Scientist: What surface of Mobile mystery protein B does this nanobody cover?

The bacterial target is: MEEDDPLFQDDDEANTPLTTEEREQLIPSYITLRHELNEAEQVNIGEGLRWAMSRRRNVLDPDFLNELHHRMFGDVWRWAGQYRTTGRNIGVDAHRVAMDVRQTVDDVRYWVEHRTYPPDEIAVRFSHRLVDIHPYPNGNGRFSRLIGDLLARQLGQPPFSWGRANLVDAGETRTRYIAALRAADNHDITPLLAFSRS

The starting binder is: QVQLQESGGGLVQAGGSLRLSCAASGFDFSDYFMGWYRQAPGKEREFVAWIDFFEYTNYADSVKGRFTISRDNAKNTVYLQMNSLKPEDTAVYYCARGDLYFPGESVYWGQGTQVTVSS

This is the structural model for those sequences.
Amino acid sequence: MEEDDPLFQDDDEANTPLTTEEREQLIPSYITLRHELNEAEQVNIGEGLRWAMSRRRNVLDPDFLNELHHRMFGDVWRWAGQYRTTGRNIGVDAHRVAMDVRQTVDDVRYWVEHRTYPPDEIAVRFSHRLVDIHPYPNGNGRFSRLIGDLLARQLGQPPFSWGRANLVDAGETRTRYIAALRAADNHDITPLLAFSRS
Amino acid sequence: QVQLQESGGGLVQAGGSLRLSCAASGFDFSDYFMGWYRQAPGKEREFVAWIDFFEYTNYADSVKGRFTISRDNAKNTVYLQMNSLKPEDTAVYYCARGDLYFPGESVYWGQGTQVTVSS
Repeated sequence: MEEDDPLFQDDDEANTPLTTEEREQLIPSYITLRHELNEAEQVNIGEGLRWAMSRRRNVLDPDFLNELHHRMFGDVWRWAGQYRTTGRNIGVDAHRVAMDVRQTVDDVRYWVEHRTYPPDEIAVRFSHRLVDIHPYPNGNGRFSRLIGDLLARQLGQPPFSWGRANLVDAGETRTRYIAALRAADNHDITPLLAFSRS
Repeated sequence: QVQLQESGGGLVQAGGSLRLSCAASGFDFSDYFMGWYRQAPGKEREFVAWIDFFEYTNYADSVKGRFTISRDNAKNTVYLQMNSLKPEDTAVYYCARGDLYFPGESVYWGQGTQVTVSS
């Protein structure tokens, strides 16, 4: 059946469209509309954040990263917490995901120990690296921002706002975020650092 | 359904104080960030303050040090304490619930409460 329900419009998922196999891993059978999916994911993300905050966590550990993604999306998606096996467009080749996540964790651990960057910048660079790798079938943006917030907190900083000030124009906020990610891809972290506190 | 009801607005002289409340229902209140936004006549709605589910807070520069956002999860209520009010704080104040990490996709707004600060 090639006519998907409205949840899986290609235009709606421009950056990370799910394959048919990945779409079939939706767990709750009642979800047929995008807003239903969004609400289910938001509840699950809140549970994941509460779990992450219930005790001190080693956020610089690939096993923790996978567990967090699972805790954020695992009531909704069977693939939650598992690296993607598909590669296209954004992200590294699928076979490189595990290696690149480990390298990122090692780099960030070095930055923390040696104070290579100010604390906010360390957390934002970690978040950006994870978005760039794109480890999971979906949820990478929300996961990476949550990870940035957790690391910032452990470094003594308040959580980032990630554009929350502009609830009126989500399209503008998304456009600024994407532009900031592109600047970071080109070795200019400053727009993303500014966006993270907006 | 998600419902947000603001109260506590009114007329106050410059330098005065006012406390806004927003009663929320229809969702698991403690799991969401809540915010206050305001809209003066002829202007776009602008951010005032937000508070997340662990009570971290953020403020617009124009209100820092004067306004305090707080929440009471037992009462499903978010508050805005406004001190040292200025005429430029005159606006309709809206309570909002947004997505944790995708602001603007599922934003729910209250009906608003008028705050008028006279000189």

Colleague: It covers a helix running through Glu39, Gln42 and Leu49, another bearing Arg145 and Asp149, and a loop around Arg164. All structures and outcomes here are computed, and no experiment supports them. Numbering is sequential along each chain, without an antibody scheme. Edited residues belong to the binder, and the partners they touch to the target.

Scientist: Call the running best the template. How does p.Phe54Leu fare?

Colleague: Phe54 in CDR2 rests on the target's Leu49 and Met53. The candidate is inferior by the score. Leucine reaches both, but perhaps covers them less fully.

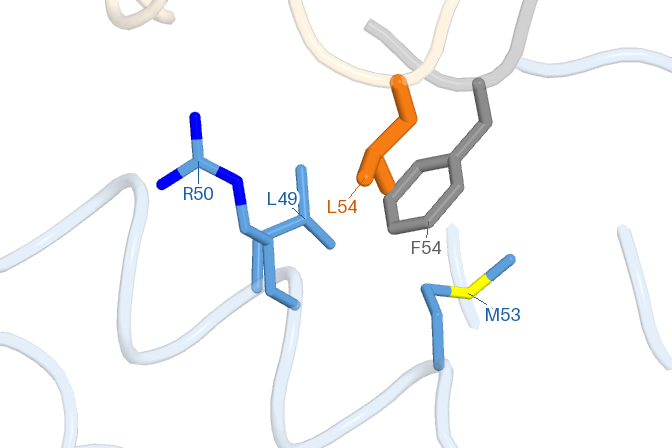
The p.Phe54Leu edit beside Leu49, Arg50 and Met53, with the old side chain gray, the new orange and target residues blue. In every panel, a dashed line is a polar contact in that particular model; the text follows the consensus of the predictions, so the two can differ.

Scientist: And p.Phe54Leu with p.Asp99Tyr?

Colleague: Asp99 in CDR3 hydrogen-bonds to Asn38 and touches Gln42. The pair is predicted to diminish binding, so the template stays. Tyr99 bonds to Glu39 instead, Leu54 leaves Leu49, and the binder's Leu100 loses a backbone bond to Arg164. The leucine edit alone could explain the decline.

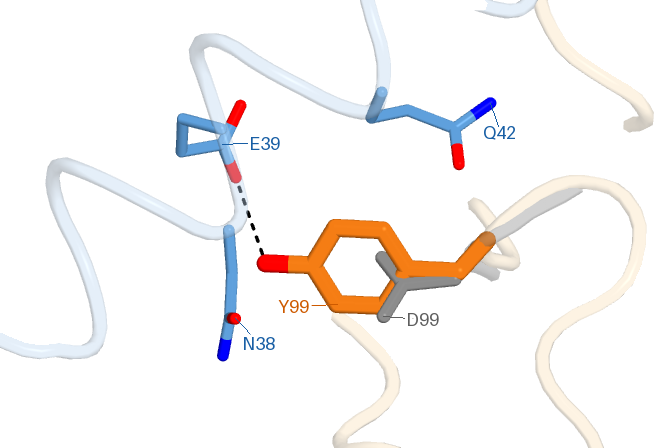
The p.Asp99Tyr edit beside target Asn38, Glu39 and Gln42.

Scientist: What about p.Phe53Leu with p.Pro103Ile?

Colleague: Phe53 in CDR2 touches Leu49, while Pro103 in CDR3 has no lasting partner. The modelled interaction gets stronger, and this becomes the template. Leu53 only grazes the target, but Ile103 settles against Arg145, Thr173, Arg174, Tyr177 and Phe195. Filling that partly aromatic patch plausibly helps, though neither edit is isolated.

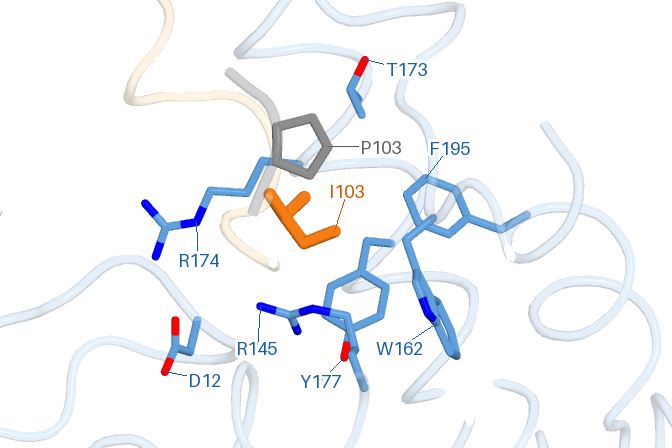
The p.Pro103Ile edit near target Arg145, Tyr177 and Phe195, with the old binder laid onto the new pose.

Scientist: How do p.Asp31Ala and p.Tyr56Ser do?

Colleague: Asp31 in CDR1 forms a salt bridge with Arg50; Tyr56 in CDR2 hydrogen-bonds to Arg153 and touches Pro159. Predicted binding is about level, and neither edit is kept. Ala31 meets Val43 and Ser56 skims Pro159, suggesting the lost polar contacts are dispensable.

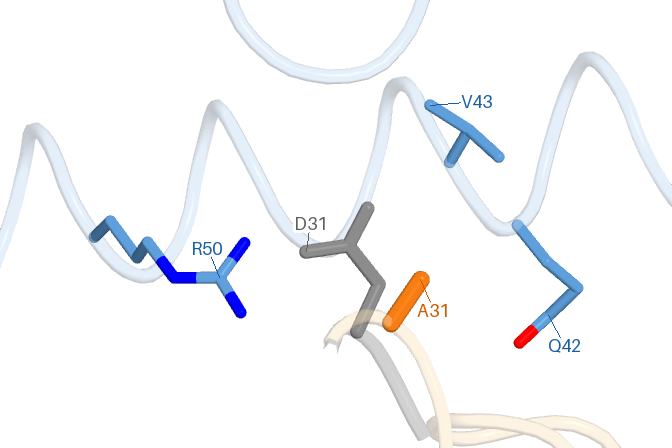
The p.Asp31Ala edit beside target Gln42, Val43 and Arg50.

Scientist: And p.Phe33Leu with p.Asn58Glu?

Colleague: Phe33 in CDR1 lies against Arg164 and Leu167; Asn58 in CDR2 has no stable contact. This is a better predicted binder and the new template. Leu33 keeps Arg164, Glu58 brushes Ser161, and the target's Arg153 trades its bond with the binder's Tyr56 for a salt bridge with Asp52. Added negative charge may suit this arginine-rich area, but either edit could be responsible.

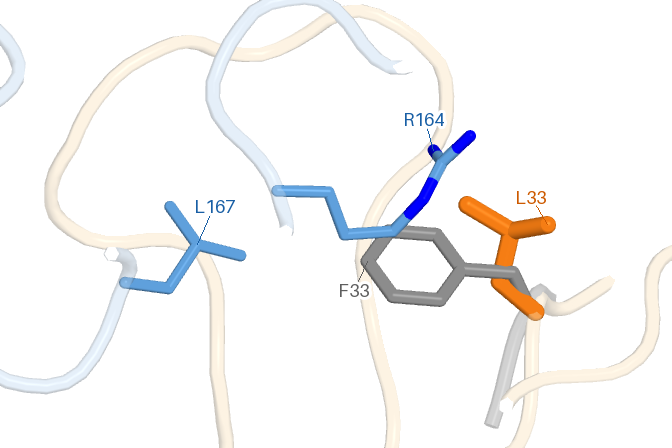
The p.Phe33Leu edit beside target Arg164 and Leu167.

Scientist: What comes of p.Asp31Glu with p.Asp99Val?

Colleague: Asp31 pairs with Arg50, and Asp99 now touches only Gln42. The score hardly moves, so the template stands. Glu31 keeps the bridge and adds a backbone bond to Gln42, which Val99 also touches. Position 99 apparently needs no charge.

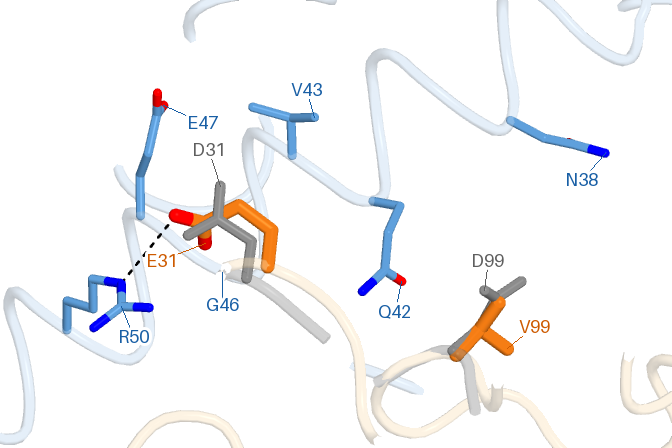
The p.Asp31Glu and p.Asp99Val edits near target Gln42 and Arg50.

Scientist: And p.Tyr56Ser alone?

Colleague: Tyr56 now rests on Pro158 and Pro159. The candidate roughly ties and is set aside. Serine just reaches Pro159, and the binder's Asp52 loses its bridge to Arg153, so neither ring nor bridge seems essential.

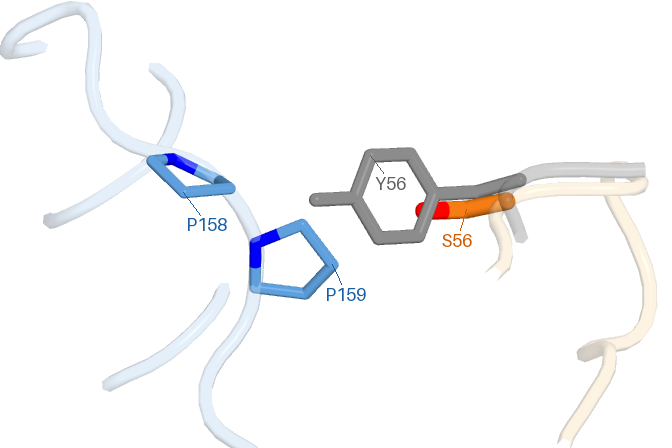
The p.Tyr56Ser edit beside target Pro158 and Pro159.

Scientist: What about p.Leu53Phe, p.Arg97Lys and p.Val107Leu?

Colleague: Leu53 touches Arg50; in CDR3, Arg97 bridges to Glu39 and Val107 meets Leu167. The modelled interaction gets much weaker, and all three are dropped. Phe53 and Leu107 still make contact, but Lys97 has no steady partner, and the binder's Tyr32 also loses its bond to Glu39. Lysine may lack arginine's reach, though the blame cannot be separated.

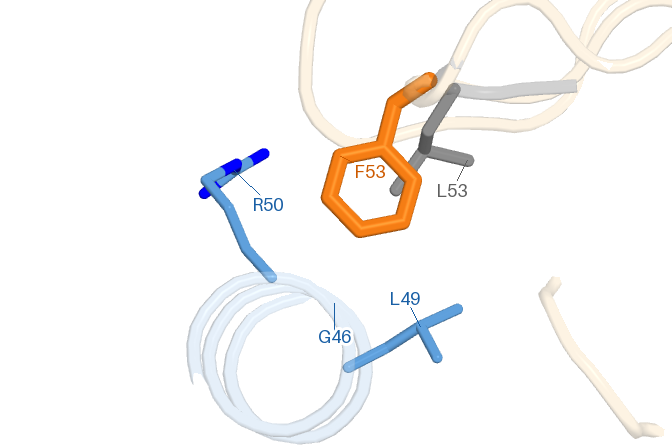
The p.Leu53Phe edit beside target Gly46, Leu49 and Arg50.

Scientist: How does p.Asp99Tyr fare by itself?

Colleague: Asp99 still touches just Gln42. The edit is predicted to boost binding and joins the template. Tyr99 spreads across Asn38, Glu39 and Gln42, while the binder's Asp28 and Asp31 reach Val43. A broad ring probably covers this helix better than aspartate or valine. Its earlier loss came alongside Leu54, on a different template.

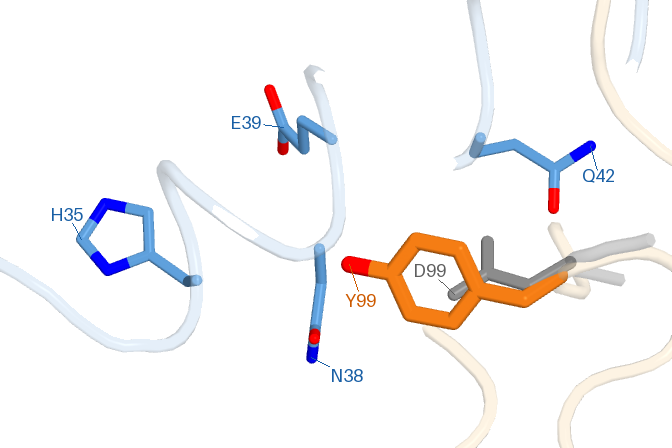
The p.Asp99Tyr edit among target His35, Asn38, Glu39 and Gln42.

Scientist: And p.Glu58Tyr with p.Tyr101Gln?

Colleague: Glu58 brushes Ser161. Tyr101 in CDR3 sits among Arg142, Arg145, Leu146 and Trp162, hydrogen-bonding to Asp149. The candidate is far inferior by the score and is discarded. Tyr58 gains a bond to Pro159's backbone; Gln101 keeps the hydrogen bonds but loses Trp162. Missing aromatic packing is a likely cause, though removing Glu58's charge may contribute.

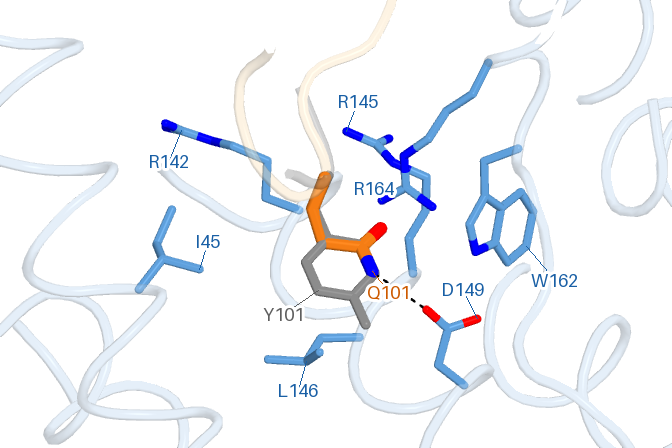
The p.Tyr101Gln edit among target Arg145, Leu146, Asp149 and Trp162.

Scientist: What of p.Leu53His with p.Glu58Asp?

Colleague: Leu53 now lies on Gly46, and Glu58 remains near Ser161. This is a poorer predicted binder, so the template holds. His53 meets Leu49, while Asp58 has no lasting contact. Either the polar ring or the shorter acid may fit less well.

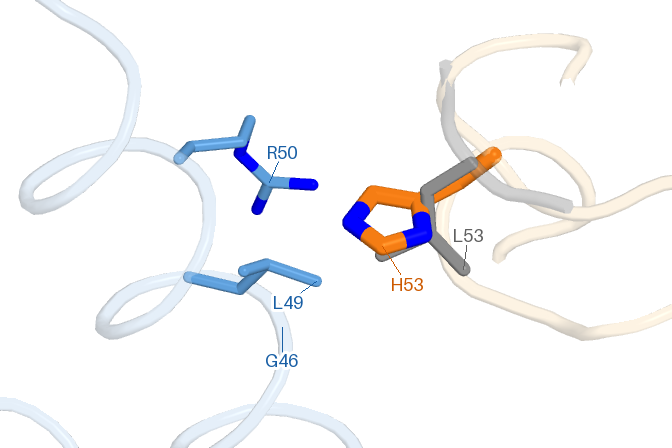
The p.Leu53His edit beside target Gly46, Leu49 and Arg50.

Scientist: And p.Tyr32Phe?

Colleague: Tyr32 in CDR1 leans on Gln42. Predicted binding is essentially unchanged, and the edit is not adopted. Phe32 touches Glu39 and Gln42, so the hydroxyl looks optional.

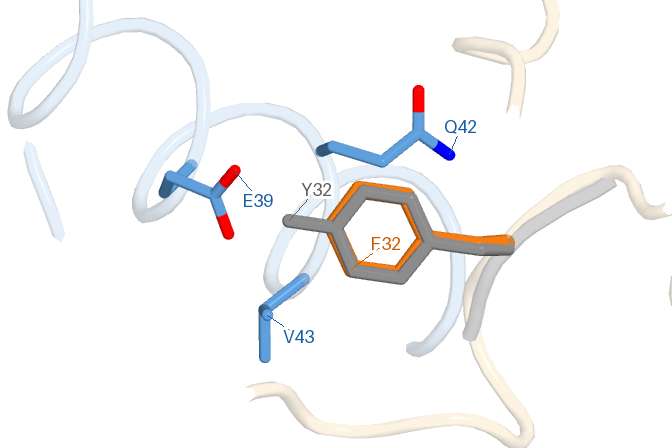
The p.Tyr32Phe edit beside target Glu39, Gln42 and Val43.

Scientist: What happens with p.Asp31Ala, p.Tyr32Phe and p.Phe54Leu together?

Colleague: Asp31 contacts Gln42, Val43 and Arg50; Tyr32 touches Gln42; Phe54 covers Leu49, Arg50 and Met53. The candidate is superior by the score and becomes the template. Ala31 gives up the salt bridge, Phe32 adds Glu39, Leu54 retains Leu49 and Met53, and the binder's Leu53 gains a backbone bond to Arg50. No earlier candidate with these edits improved, so context seems to matter; the contacts do not fully explain it.

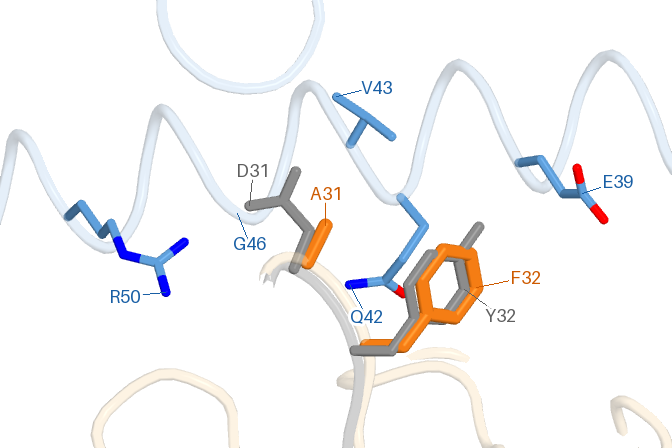
The p.Asp31Ala and p.Tyr32Phe edits near target Glu39, Gln42, Val43 and Arg50.

Scientist: How about p.Leu54Trp, p.Tyr101Glu and p.Ile103Leu?

Colleague: Leu54 touches Leu49 and Met53, Tyr101 lodges by Asp149 and Trp162, and Ile103 occupies the patch around Tyr177 and Phe195. The trio is predicted to diminish binding sharply and is dropped. The pose shifts: Trp54 reaches further and Glu101 bridges to Arg142 and Arg145, but Leu103 loses its hold. New charge pairs apparently cannot replace the lost packing, though any of the edits could drive the shift.

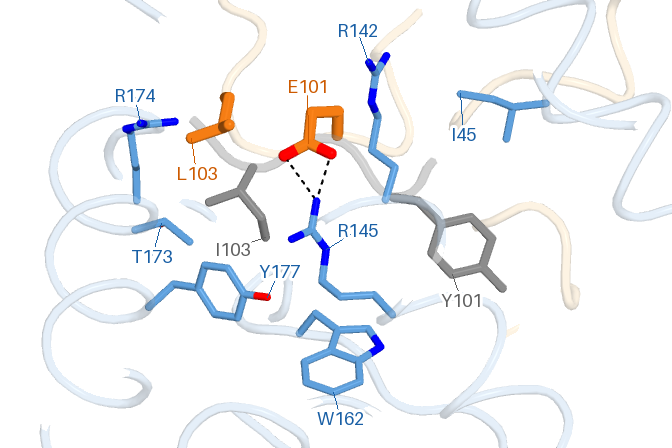
The p.Tyr101Glu and p.Ile103Leu edits near target Arg142, Arg145, Trp162 and Tyr177.

Scientist: And p.Phe102Ala, p.Ser106Gly and p.Val107Pro?

Colleague: In CDR3, Phe102 touches Asn38, Gln42 and Arg142, Ser106 has no regular partner, and Val107 meets Leu167. The modelled interaction stays about the same, and the template is retained. Ala102 and Gly106 make only glancing contacts, while Pro107 keeps Leu167. The ring may contribute less than its contacts suggest.

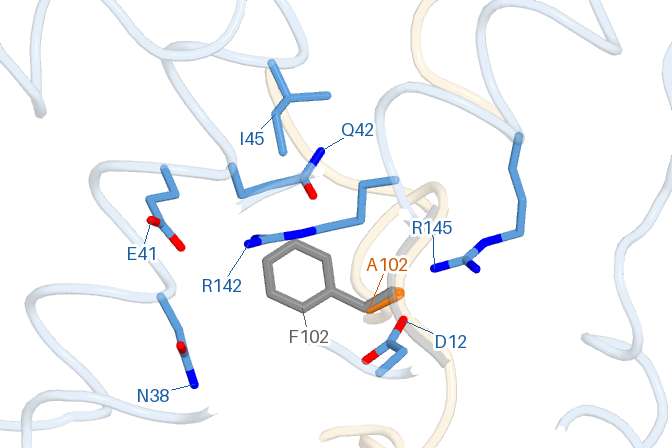
The p.Phe102Ala edit near target Asn38, Gln42, Arg142 and Arg145.

Scientist: What does p.Ile103Gln do?

Colleague: Ile103 contacts Arg145, Trp162, Arg174, Tyr177 and Phe195. The candidate is comparable by the score, so isoleucine stays. Gln103 touches Arg142 and makes a backbone bond to Arg174, while the binder's Phe102 gains Arg145, Leu167 and Thr173, perhaps compensating.

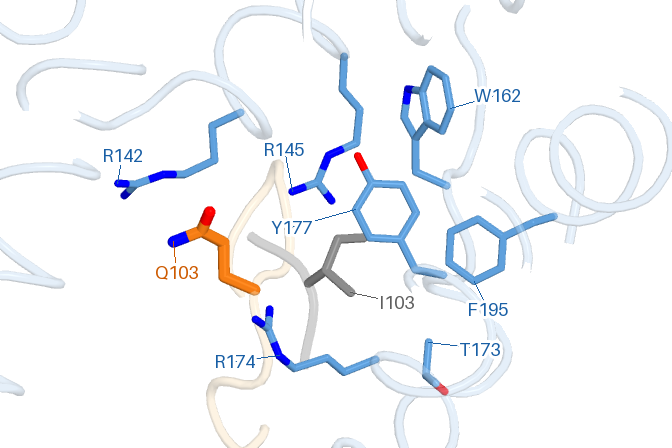
The p.Ile103Gln edit near target Arg142, Arg174, Tyr177 and Phe195.

Scientist: Which design is best overall?

Colleague: The one carrying p.Asp31Ala, p.Tyr32Phe, p.Phe33Leu, p.Phe53Leu, p.Phe54Leu, p.Asn58Glu, p.Asp99Tyr and p.Pro103Ile. It is a far better predicted binder than the start, with a confidently modelled interface.

Its sequence is: QVQLQESGGGLVQAGGSLRLSCAASGFDFSAFLMGWYRQAPGKEREFVAWIDLLEYTEYADSVKGRFTISRDNAKNTVYLQMNSLKPEDTAVYYCARGYLYFIGESVYWGQGTQVTVSS

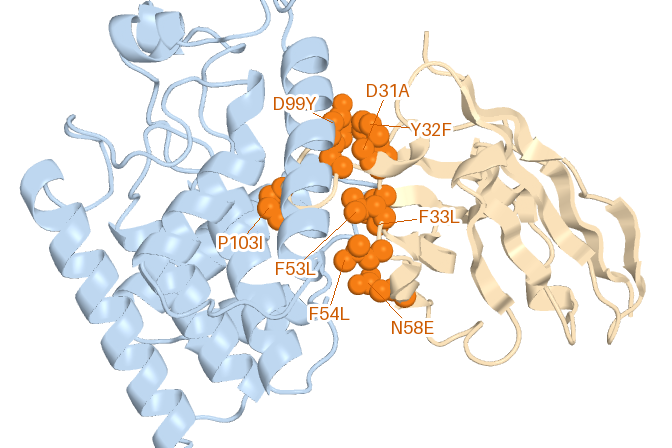
The whole final complex, with the target pale blue, the binder pale orange and side chains that differ from the start as orange spheres.

Scientist: So what does this target want from a binder?

Colleague: The predictions favor an interface carried by CDR3: arginine at 97 to pair with Glu39, tyrosine at 99 across that helix, and tyrosine at 101 against Asp149 and Trp162. Isoleucine at 103 suits the patch by Tyr177, though glutamine does about as well. They also favor nonpolar residues at binder positions 31 to 33, 53 and 54 in combination, and glutamate at 58, which ends up bridging to Arg164. Binder positions 56 and 102 appear tolerant. Avoid lysine at 97 and glutamine or glutamate at 101, bearing in mind that these warnings come from combined edits.